Scientist: A loop phenylalanine on this target, a DUF6876 domain-containing protein from the Bacteroidota/Chlorobiota group, meets both chains of an antibody Fv.

The target is: MNSAKEIKDNLNLFTGTEHYYQHPFGIMYTDGIKFLADSCACYWLIDAVASWQYDEKVKQEEFQVYKLKVNEDKSAILNIEDGNYNIIQTQEIDFTDFPLEEIQLWFTNNVLYLPSEH

The starting Fv is: VH: EVQLVQSGAEVKKPGASVKVSCKASGYTFTQHFIHWVRQAPGQGLEWIGYIAPFNGLTTYARKFQGRVTMTADTSTSTVYMELSSLRSEDTAVYYCARYSYEAHRPFAYWGQGTLVTVSS VL: DVQVTQSPSSLSASVGDRVTITCRSSQSLTFGGVVANLSWYLHKPGKAPQLLIYEATTLASGVPDRFSGSGSGTDFTLTISSLQPEDFATYYCQQTSSLPLTFGQGTKVEIK

Predicted starting complex, target first:
Amino acid sequence: MNSAKEIKDNLNLFTGTEHYYQHPFGIMYTDGIKFLADSCACYWLIDAVASWQYDEKVKQEEFQVYKLKVNEDKSAILNIEDGNYNIIQTQEIDFTDFPLEEIQLWFTNNVLYLPSEH
Amino acid sequence: EVQLVQSGAEVKKPGASVKVSCKASGYTFTQHFIHWVRQAPGQGLEWIGYIAPFNGLTTYARKFQGRVTMTADTSTSTVYMELSSLRSEDTAVYYCARYSYEAHRPFAYWGQGTLVTVSS
Amino acid sequence: DVQVTQSPSSLSASVGDRVTITCRSSQSLTFGGVVANLSWYLHKPGKAPQLLIYEATTLASGVPDRFSGSGSGTDFTLTISSLQPEDFATYYCQQTSSLPLTFGQGTKVEIK
């Protein structure tokens, strides 16, 4: 279907959003995140961000950075950082077919978005 | 293929507890929520709550708060729902459910259901 | 909490009939331009519920195109354009815009 390069190139086209999408846990996300989720079959990543908002450490951070890194053995690590590069929580993922080696997402004002969408 | 296989029917007396299992296969267990829904005889569907296996967080509907506990065992890819202080109105079919990959929309994948009967 | 209410509670119909079921939400599901998180299920006794429609209008995989969903805001409709024998069941709408997730009370579609 779409290659990892095609997905990455299209992600860069999202510099703002026309629509907001609502997750049942009360967070919102952008067109860029919707495209990512559709292209990479990664709605589970949005779910993870949403559920982490119920964690005491994570919910107190106004600006959150989510960094997913996929290892060669198809395991993955999702690190949750504050805006100062401190890891405040980590989620280990036994297996994923996420097609990119890594992705970074930002969360502010109850909205999950791509860095390019500021 | 995604499968959710639940434990068998239970008959309980009022005041007892029941623990229903839901074994998942065909996907990465730690990536997805498991929700629980029930249907009492002659009633509609009622959401009970969810568990996130990857971080252990749960949320329960207010009606069940204090009586329900959900746990996950990642080594067996199994979620458990325990309902305590059973009453006759807790007689229902209990389902575990997971939503679709393509949109984080409700319950595209369901267990077969577990009948819990509460009677004297 | 967001409540959803279905109408009618039951209906009788014949094979080939057009059937319309409505679902009304206590709060707008499209406030601020969001996509409505409103789903429809078919449920038969002894079977797990089957997802028919999600995001108000999107047909779930494997569901026949005689099923369609429409609506926005607080008012939503499930339509079966030509009722088939396998469509006699109870139908539920569900909102997933916020916790607690809530279902409508159900609409039983019976053979006339």
């Amino acid at each position: 279907m779409n290659s990892a390069k095609e997905i990455k190139d299209n992600l860069n086209l999202f510099t703002g959003t026309e629509h907001y999408y609502q997750h049942p846990f009360g967070i919102m996300y952008t067109d860029g995140i919707k495209f990512l989720a559709d292209s990479c079959a990664c709605y589970w990543l949005i779910d993870a961000v949403a559920s982490w908002q119920y964690d005491e450490k994570v919910k107190q951070e106004e600006f959150q950075v989510y960094k997913l890194k996929v290892n060669e053995d198809k395991s993955a690590i999702l690190n949750i950082e504050d805006g100062n590069y401190n890891i405040i929580q980590t989620q280990e993922i036994d297996f994923t077919d996420f097609p990119l080696e890594e992705i970074q997402l930002w969360f502010t004002n109850n909205v999950l978005y791509l860095p390019s969408e500021h | 293929e995604v499968q959710l296989v639940q434990s068998g029917a239970e008959v309980k007396k009022p005041g007892a507890s029941v623990k229903v299992s839901c074994k998942a296969s065909g996907y990465t267990f730690t990536q997805h929520f498991i929700h629980w829904v029930r249907q009492a005889p002659g009633q509609g569907l009622e959401w009970i709550g969810y568990i996130a296996p990857f971080n252990g967080l749960t949320t329960y509907a207010r009606k069940f708060q204090g009586r329900v506990t959900m746990t996950a065992d990642t080594s067996t890819s199994t979620v458990y729902m325990e309902l305590s202080s059973l009453r006759s109105e807790d007689t229902a079919v209990y389902y575990c459910a997971r939503y679709s990959y393509e949109a984080h929309r409700p319950f595209a994948y369901w267990g077969q259901g577990t009948l819990v009967t509460v009677s004297s | 909490d967001v409540q959803v209410t279905q109408s009618p509670s039951s209906l009788s119909a014949s094979v080939g009939d057009r059937v319309t079921i409505t679902c009304r939400s206590s709060q707008s599901l499209t406030f601020g331009g969001v996509v409505a998180n409103l789903s429809w299920y078919l449920h038969k006794p002894g079977k797990a519920p089957q997802l028919l429609i999600y995001e108000a209008t999107t047909l779930a995989s494997g569901v026949p195109d005689r099923f369609s969903g429409s609506g926005s805001g607080t008012d939503f409709t499930l339509t079966i354009s030509s009722l088939q024998p396998e469509d006699f069941a109870t139908y539920y709408c569900q909102q997933t815009s916020s916790l607690p997730l809530t279902f409508g009370q159900g609409t039983k579609v019976e053979i006339k």

Colleague: That is target F25, which rests against heavy-chain F33 and Y50 and light-chain L99. Numbering runs sequentially along each chain, not by an antibody scheme. Every structure and effect here comes from computational prediction, not measurement.

Scientist: With the start as the running best, what does heavy-chain F33Y + light-chain V34T do?

Colleague: It is predicted to be very harmful. Heavy-chain F33 lies against target F25, D47 and S51, and light-chain V34 against target Y20 and M28. Both substitutions bring a hydroxyl into a packed spot, which may be costly, but the candidate has no reliable pose to confirm that.

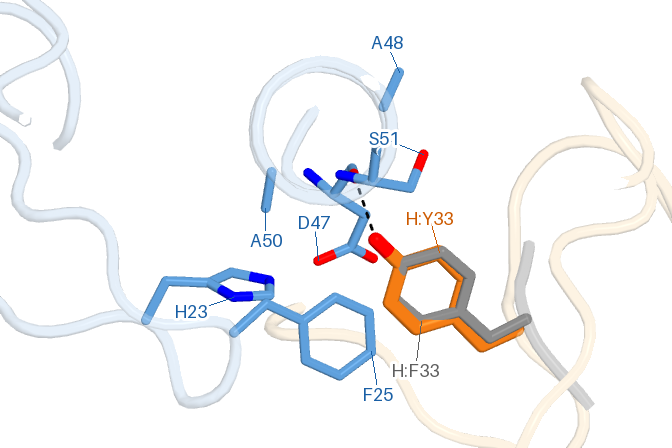
Heavy-chain F33Y is shown near target F25, D47 and S51, with the old side chain gray, the new one orange and target residues blue. Only one of the repeated predictions is pictured each time, with dashes for its possible hydrogen bonds; the text follows the consensus of the predictions, so the two can differ.

Scientist: And heavy-chain F33W + E102R?

Colleague: That is also predicted to be very harmful, and its placement is uncertain. Tryptophan may be too large for the space beside target F25 and D47. However, heavy-chain E102R reverses a charge at the fringe of target Y43, so neither substitution can be blamed alone.

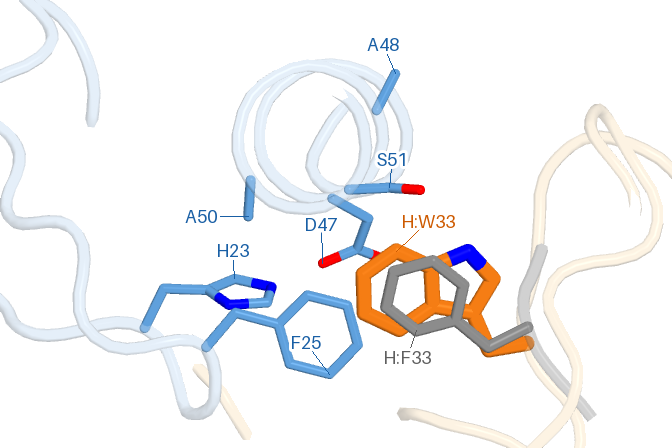
Heavy-chain F33W is shown with target F25, D47 and S51.

Scientist: What about heavy-chain Y50R + A103L?

Colleague: This candidate is predicted to be harmful. Arginine still meets target F25, though a flexible, charged chain may suit that ring less than tyrosine does. Leucine, like alanine, only grazes target Y43. Elsewhere, heavy-chain H104 leaves target Y43, light-chain V35 leaves target Y21, and light-chain S97 loses its backbone hydrogen bond to target Q22.

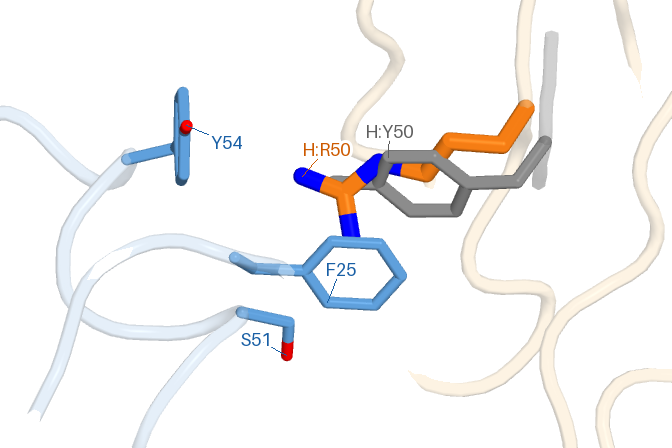
Heavy-chain Y50R appears beside target F25, S51 and Y54.

Scientist: How does heavy-chain F54V + Y101F fare?

Colleague: The predicted effect is very harmful. Heavy-chain F54, in CDR-H2, spans target A48, S51 and Q91, and valine is probably too short to do so. Heavy-chain Y101 hardly reaches target Y43, but with no dependable pose, its lost hydroxyl cannot be ruled out.

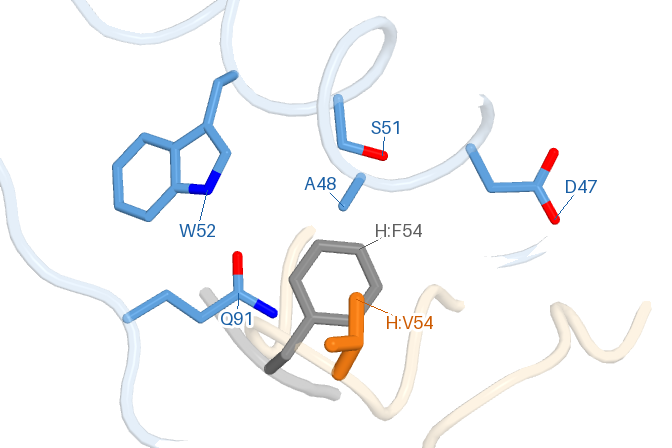
Heavy-chain F54V is drawn with target A48, S51 and Q91.

Scientist: And heavy-chain F54T + light-chain S98W?

Colleague: Very harmful again, according to the prediction, and no trustworthy complex emerges. Threonine presumably cannot cover the target helix around A48 and S51 as phenylalanine does. The tryptophan also adds considerable bulk where light-chain S98 only brushes target P24.

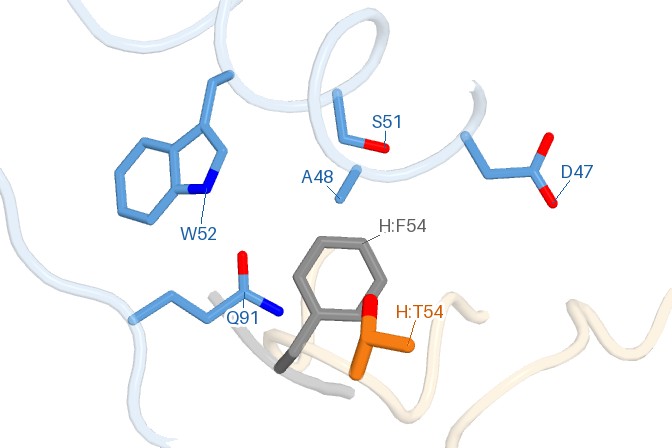
Heavy-chain F54T is shown among target A48, S51 and Q91.

Scientist: What happens with heavy-chain F33Q + light-chain L99F?

Colleague: The pair is predicted to be harmful. Glutamine keeps the contact with target F25 but gives up D47 and S51. The new light-chain phenylalanine also touches target F25, yet lacks the backbone-to-backbone hydrogen bond that leucine makes with target P24. Either loss could matter.

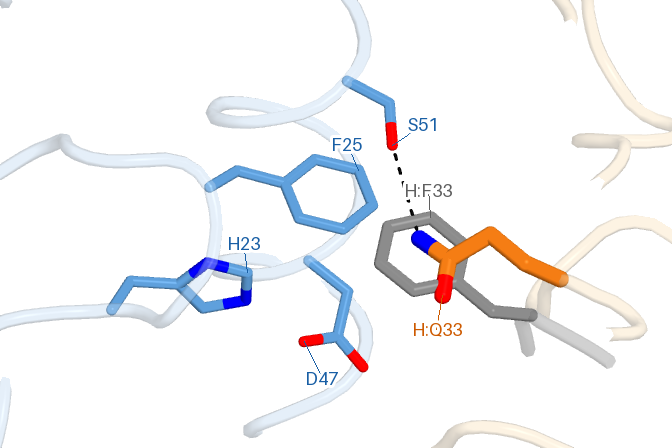
Heavy-chain F33Q appears with target H23, F25, D47 and S51.

Scientist: How about heavy-chain A52W + N55L?

Colleague: It is predicted to be harmful, and the pose shifts. Alanine scarcely reaches target S51, whereas tryptophan lies on target W44, D47 and A48. Heavy-chain 55 trades its hydrogen bond to target S51 and contact with W52 for target Q91 and I93. Despite some gains nearby, heavy-chain Q31, F33 and F54 lose target W44, S51 and A48, respectively. The new contacts seem to displace a better arrangement.

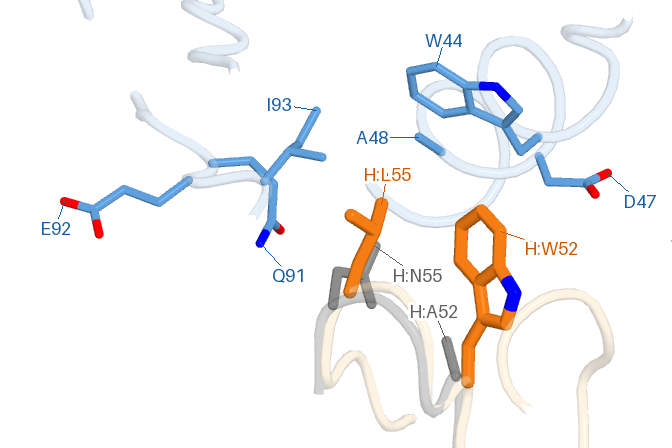
Heavy-chain A52W + N55L is shown with target W44, D47, A48, Q91 and I93, with the old binder laid onto the new pose.

Scientist: What does heavy-chain T59Y + E102L change?

Colleague: It is predicted to be harmless, about level with the running best, which stays. Tyrosine reaches target Y54, which threonine only skims, while leucine finds no steady partner. The heavy-chain H104 contact with target Y43 disappears, as do light-chain V35's with target Y21 and S97's with target Q22. Gains and losses may cancel.

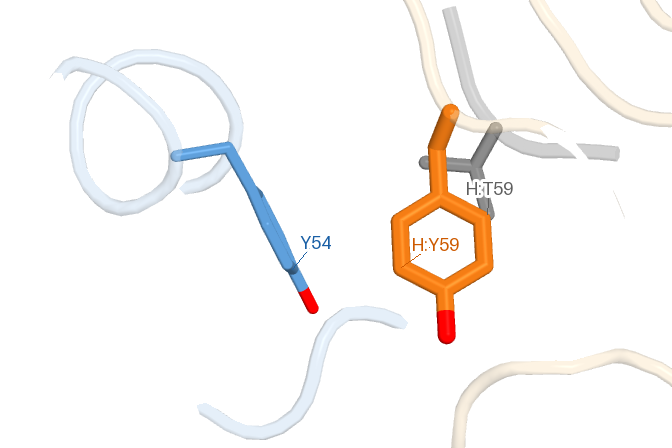
Heavy-chain T59Y is drawn beside target Y54.

Scientist: And heavy-chain T30R + light-chain L99Y?

Colleague: The prediction is that this is harmful. Heavy-chain T30 barely meets target D94, and arginine forms a salt bridge to it. But light-chain Y99, while keeping the backbone bond to target P24, loses target F25, and heavy-chain N55 comes off target W52. The salt bridge may not repay that lost packing.

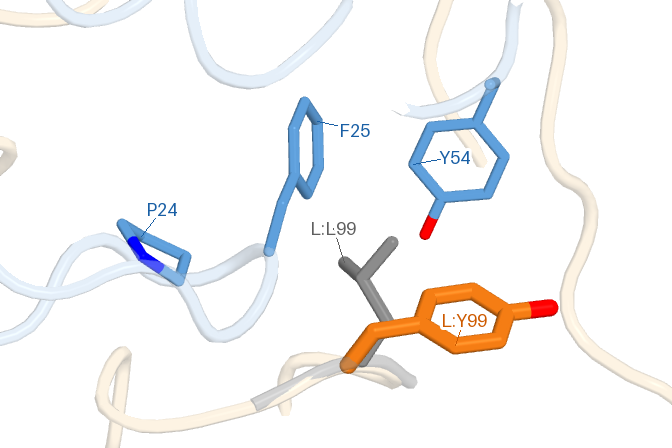
Light-chain L99Y appears with target P24, F25 and Y54.

Scientist: In CDR-H3, what about heavy-chain H104W + R105E?

Colleague: That is predicted to be harmful. Tryptophan retains histidine's contact with target Y43 and adds D38, while glutamate loses arginine's faint touch on target Y29. The contacts do not explain the decline.

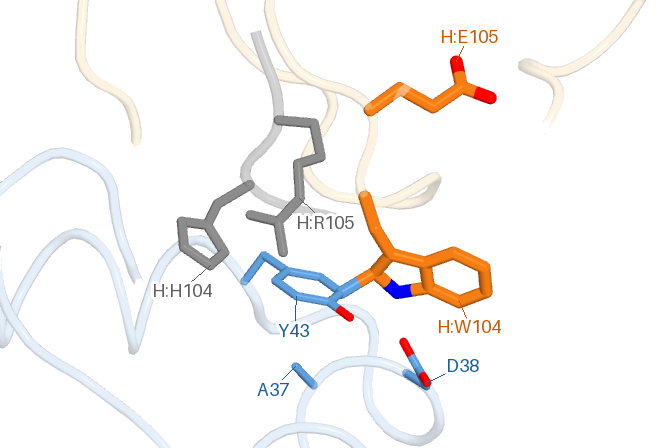
Heavy-chain H104W + R105E is shown near target D38 and Y43, with the old binder laid onto the new pose.

Scientist: And heavy-chain H104P + R105T?

Colleague: This pair is predicted to be helpful and becomes the running best. Proline rests on target Y43 as histidine does, and threonine grazes target P24 where arginine grazes target Y29. Such similar contacts explain little. Proline may steady the loop, or removing a long, charged side chain may help.

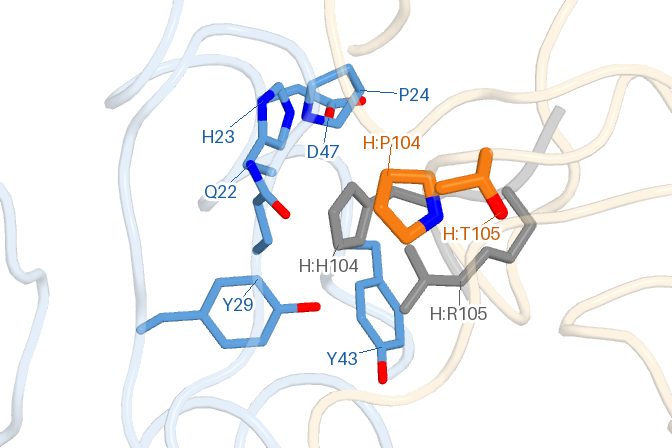
Heavy-chain H104P + R105T is drawn with target P24, Y29 and Y43.

Scientist: On that background, what does heavy-chain T28I + N55F do?

Colleague: Its predicted effect is harmful. Isoleucine touches target F95 and T96 but lacks threonine's hydrogen bond to the F95 backbone. Phenylalanine covers target A48, S51 and W52 without asparagine's hydrogen bond to S51, and neighbouring heavy-chain F54 loses target A48. Extra hydrophobic surface appears a poor exchange for these polar contacts.

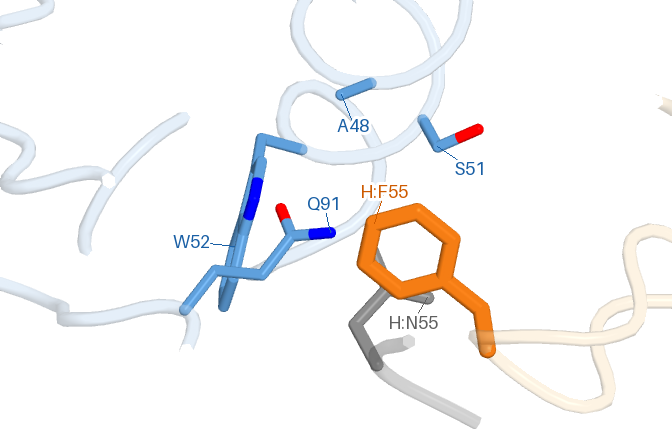
Heavy-chain N55F appears among target A48, S51 and W52.

Scientist: What about heavy-chain F54H + P104S?

Colleague: Together they are predicted to be harmful. Histidine keeps target Q91, meets W52 and hydrogen-bonds to S51, but leaves A48. Heavy-chain N55 loses its own bond to target S51, so that bond merely changes hands. Serine still touches target Y43, though it may leave CDR-H3 looser than proline does.

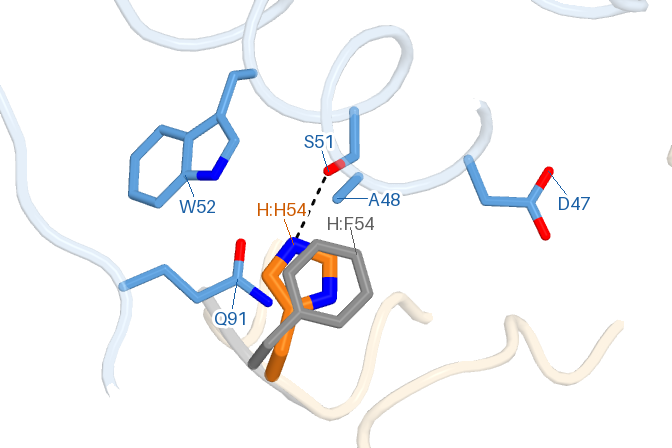
Heavy-chain F54H is shown with target A48, S51, W52 and Q91.

Scientist: How does heavy-chain Y50F + light-chain S97F fare?

Colleague: It is predicted to be helpful, so both substitutions enter the running best. Heavy-chain 50 stays against target F25 without its hydroxyl. Light-chain F97, in CDR-L3, preserves the backbone hydrogen bond to target Q22 and adds packing against that residue. This is a plausible source of the gain, though the candidate does not isolate it.

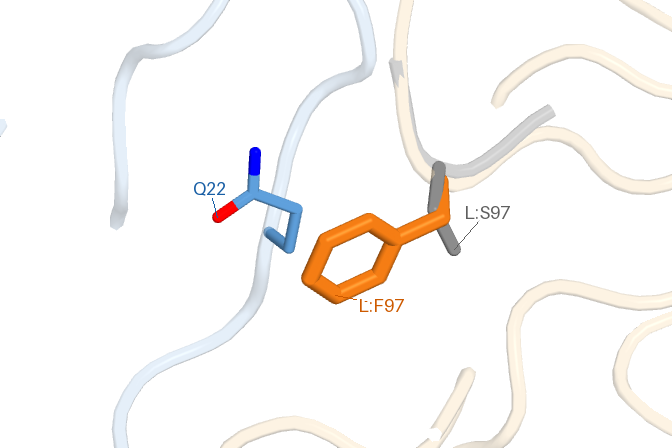
Light-chain S97F is drawn beside target Q22.

Scientist: And heavy-chain F33I + F50Y, which restores that tyrosine?

Colleague: This candidate is predicted to be very helpful and takes over as the running best. Isoleucine keeps target F25 and D47 while releasing S51, and tyrosine stays on target F25. Heavy-chain H35 now reaches target F25 too, and heavy-chain T30 hydrogen-bonds to target Q91 and E92, although heavy-chain Q31 loses target I93. The smaller isoleucine may let CDR-H1 settle closer, but the restored hydroxyl could contribute.

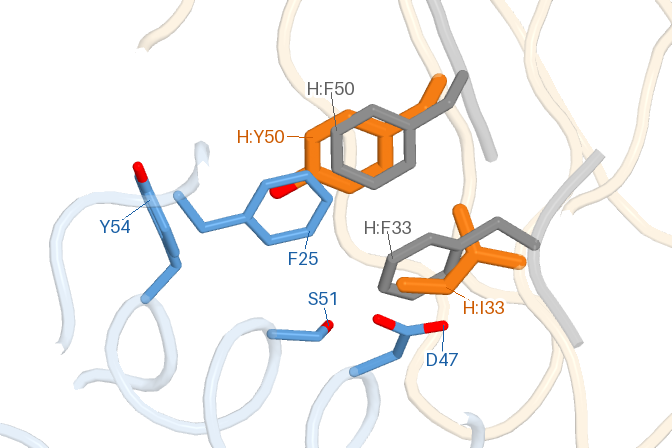
Heavy-chain F33I + F50Y appears with target F25, D47, S51 and Y54.

Scientist: What happens with heavy-chain H35F + light-chain T96L?

Colleague: That is predicted to be harmful, leaving the running best unchanged. Phenylalanine meets target F25 as histidine does, and leucine, like threonine, only brushes target P24. Light-chain N37 even gains a hydrogen bond to the target Q22 backbone, so the contacts offer no clear reason.

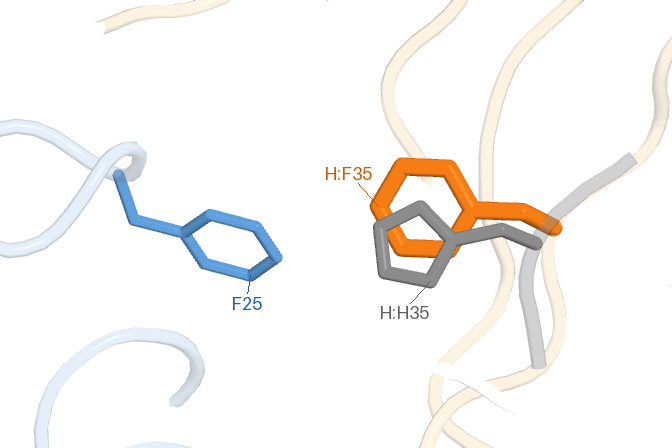
Heavy-chain H35F is shown beside target F25.

Scientist: Which design comes out best overall?

Colleague: The one with heavy-chain F33I + H104P + R105T and light-chain S97F, a combination predicted to be very helpful relative to the start.

Its sequence is: VH: EVQLVQSGAEVKKPGASVKVSCKASGYTFTQHIIHWVRQAPGQGLEWIGYIAPFNGLTTYARKFQGRVTMTADTSTSTVYMELSSLRSEDTAVYYCARYSYEAPTPFAYWGQGTLVTVSS VL: DVQVTQSPSSLSASVGDRVTITCRSSQSLTFGGVVANLSWYLHKPGKAPQLLIYEATTLASGVPDRFSGSGSGTDFTLTISSLQPEDFATYYCQQTFSLPLTFGQGTKVEIK

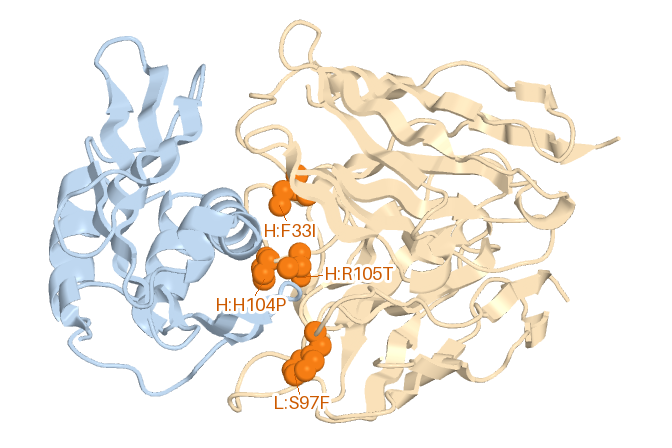
The whole final complex is shown with the target pale blue, the binder pale orange and the side chains that differ from the start as orange spheres.

Scientist: So what does this target want from a binder?

Colleague: The predictions favor a snug enclosure of target F25: compact, hydrophobic isoleucine at heavy-chain 33, histidine at 35, an aromatic ring at 50, and leucine at light-chain 99. Along the target helix at A48, S51 and W52, they favor the ring of heavy-chain F54 beside the hydrogen-bonding N55.

Around that core, they favor polar heavy-chain T28, T30 and Q31 bonding to the target stretch from Q91 to T96, and light-chain F97 and L99 holding target Q22 and P24 through backbone bonds and packing. In CDR-H3, the compact heavy-chain pair P104 and T105 suits target Y43 and P24.

Although substitutions come in pairs, which blurs blame, the predictions disfavor candidates with larger or more polar residues at heavy-chain 33, smaller ones at heavy-chain 54, hydrophobic ones at heavy-chain 55, or aromatics at light-chain 99. They generally favor new contacts only when the packing around target F25 and the existing hydrogen bonds survive.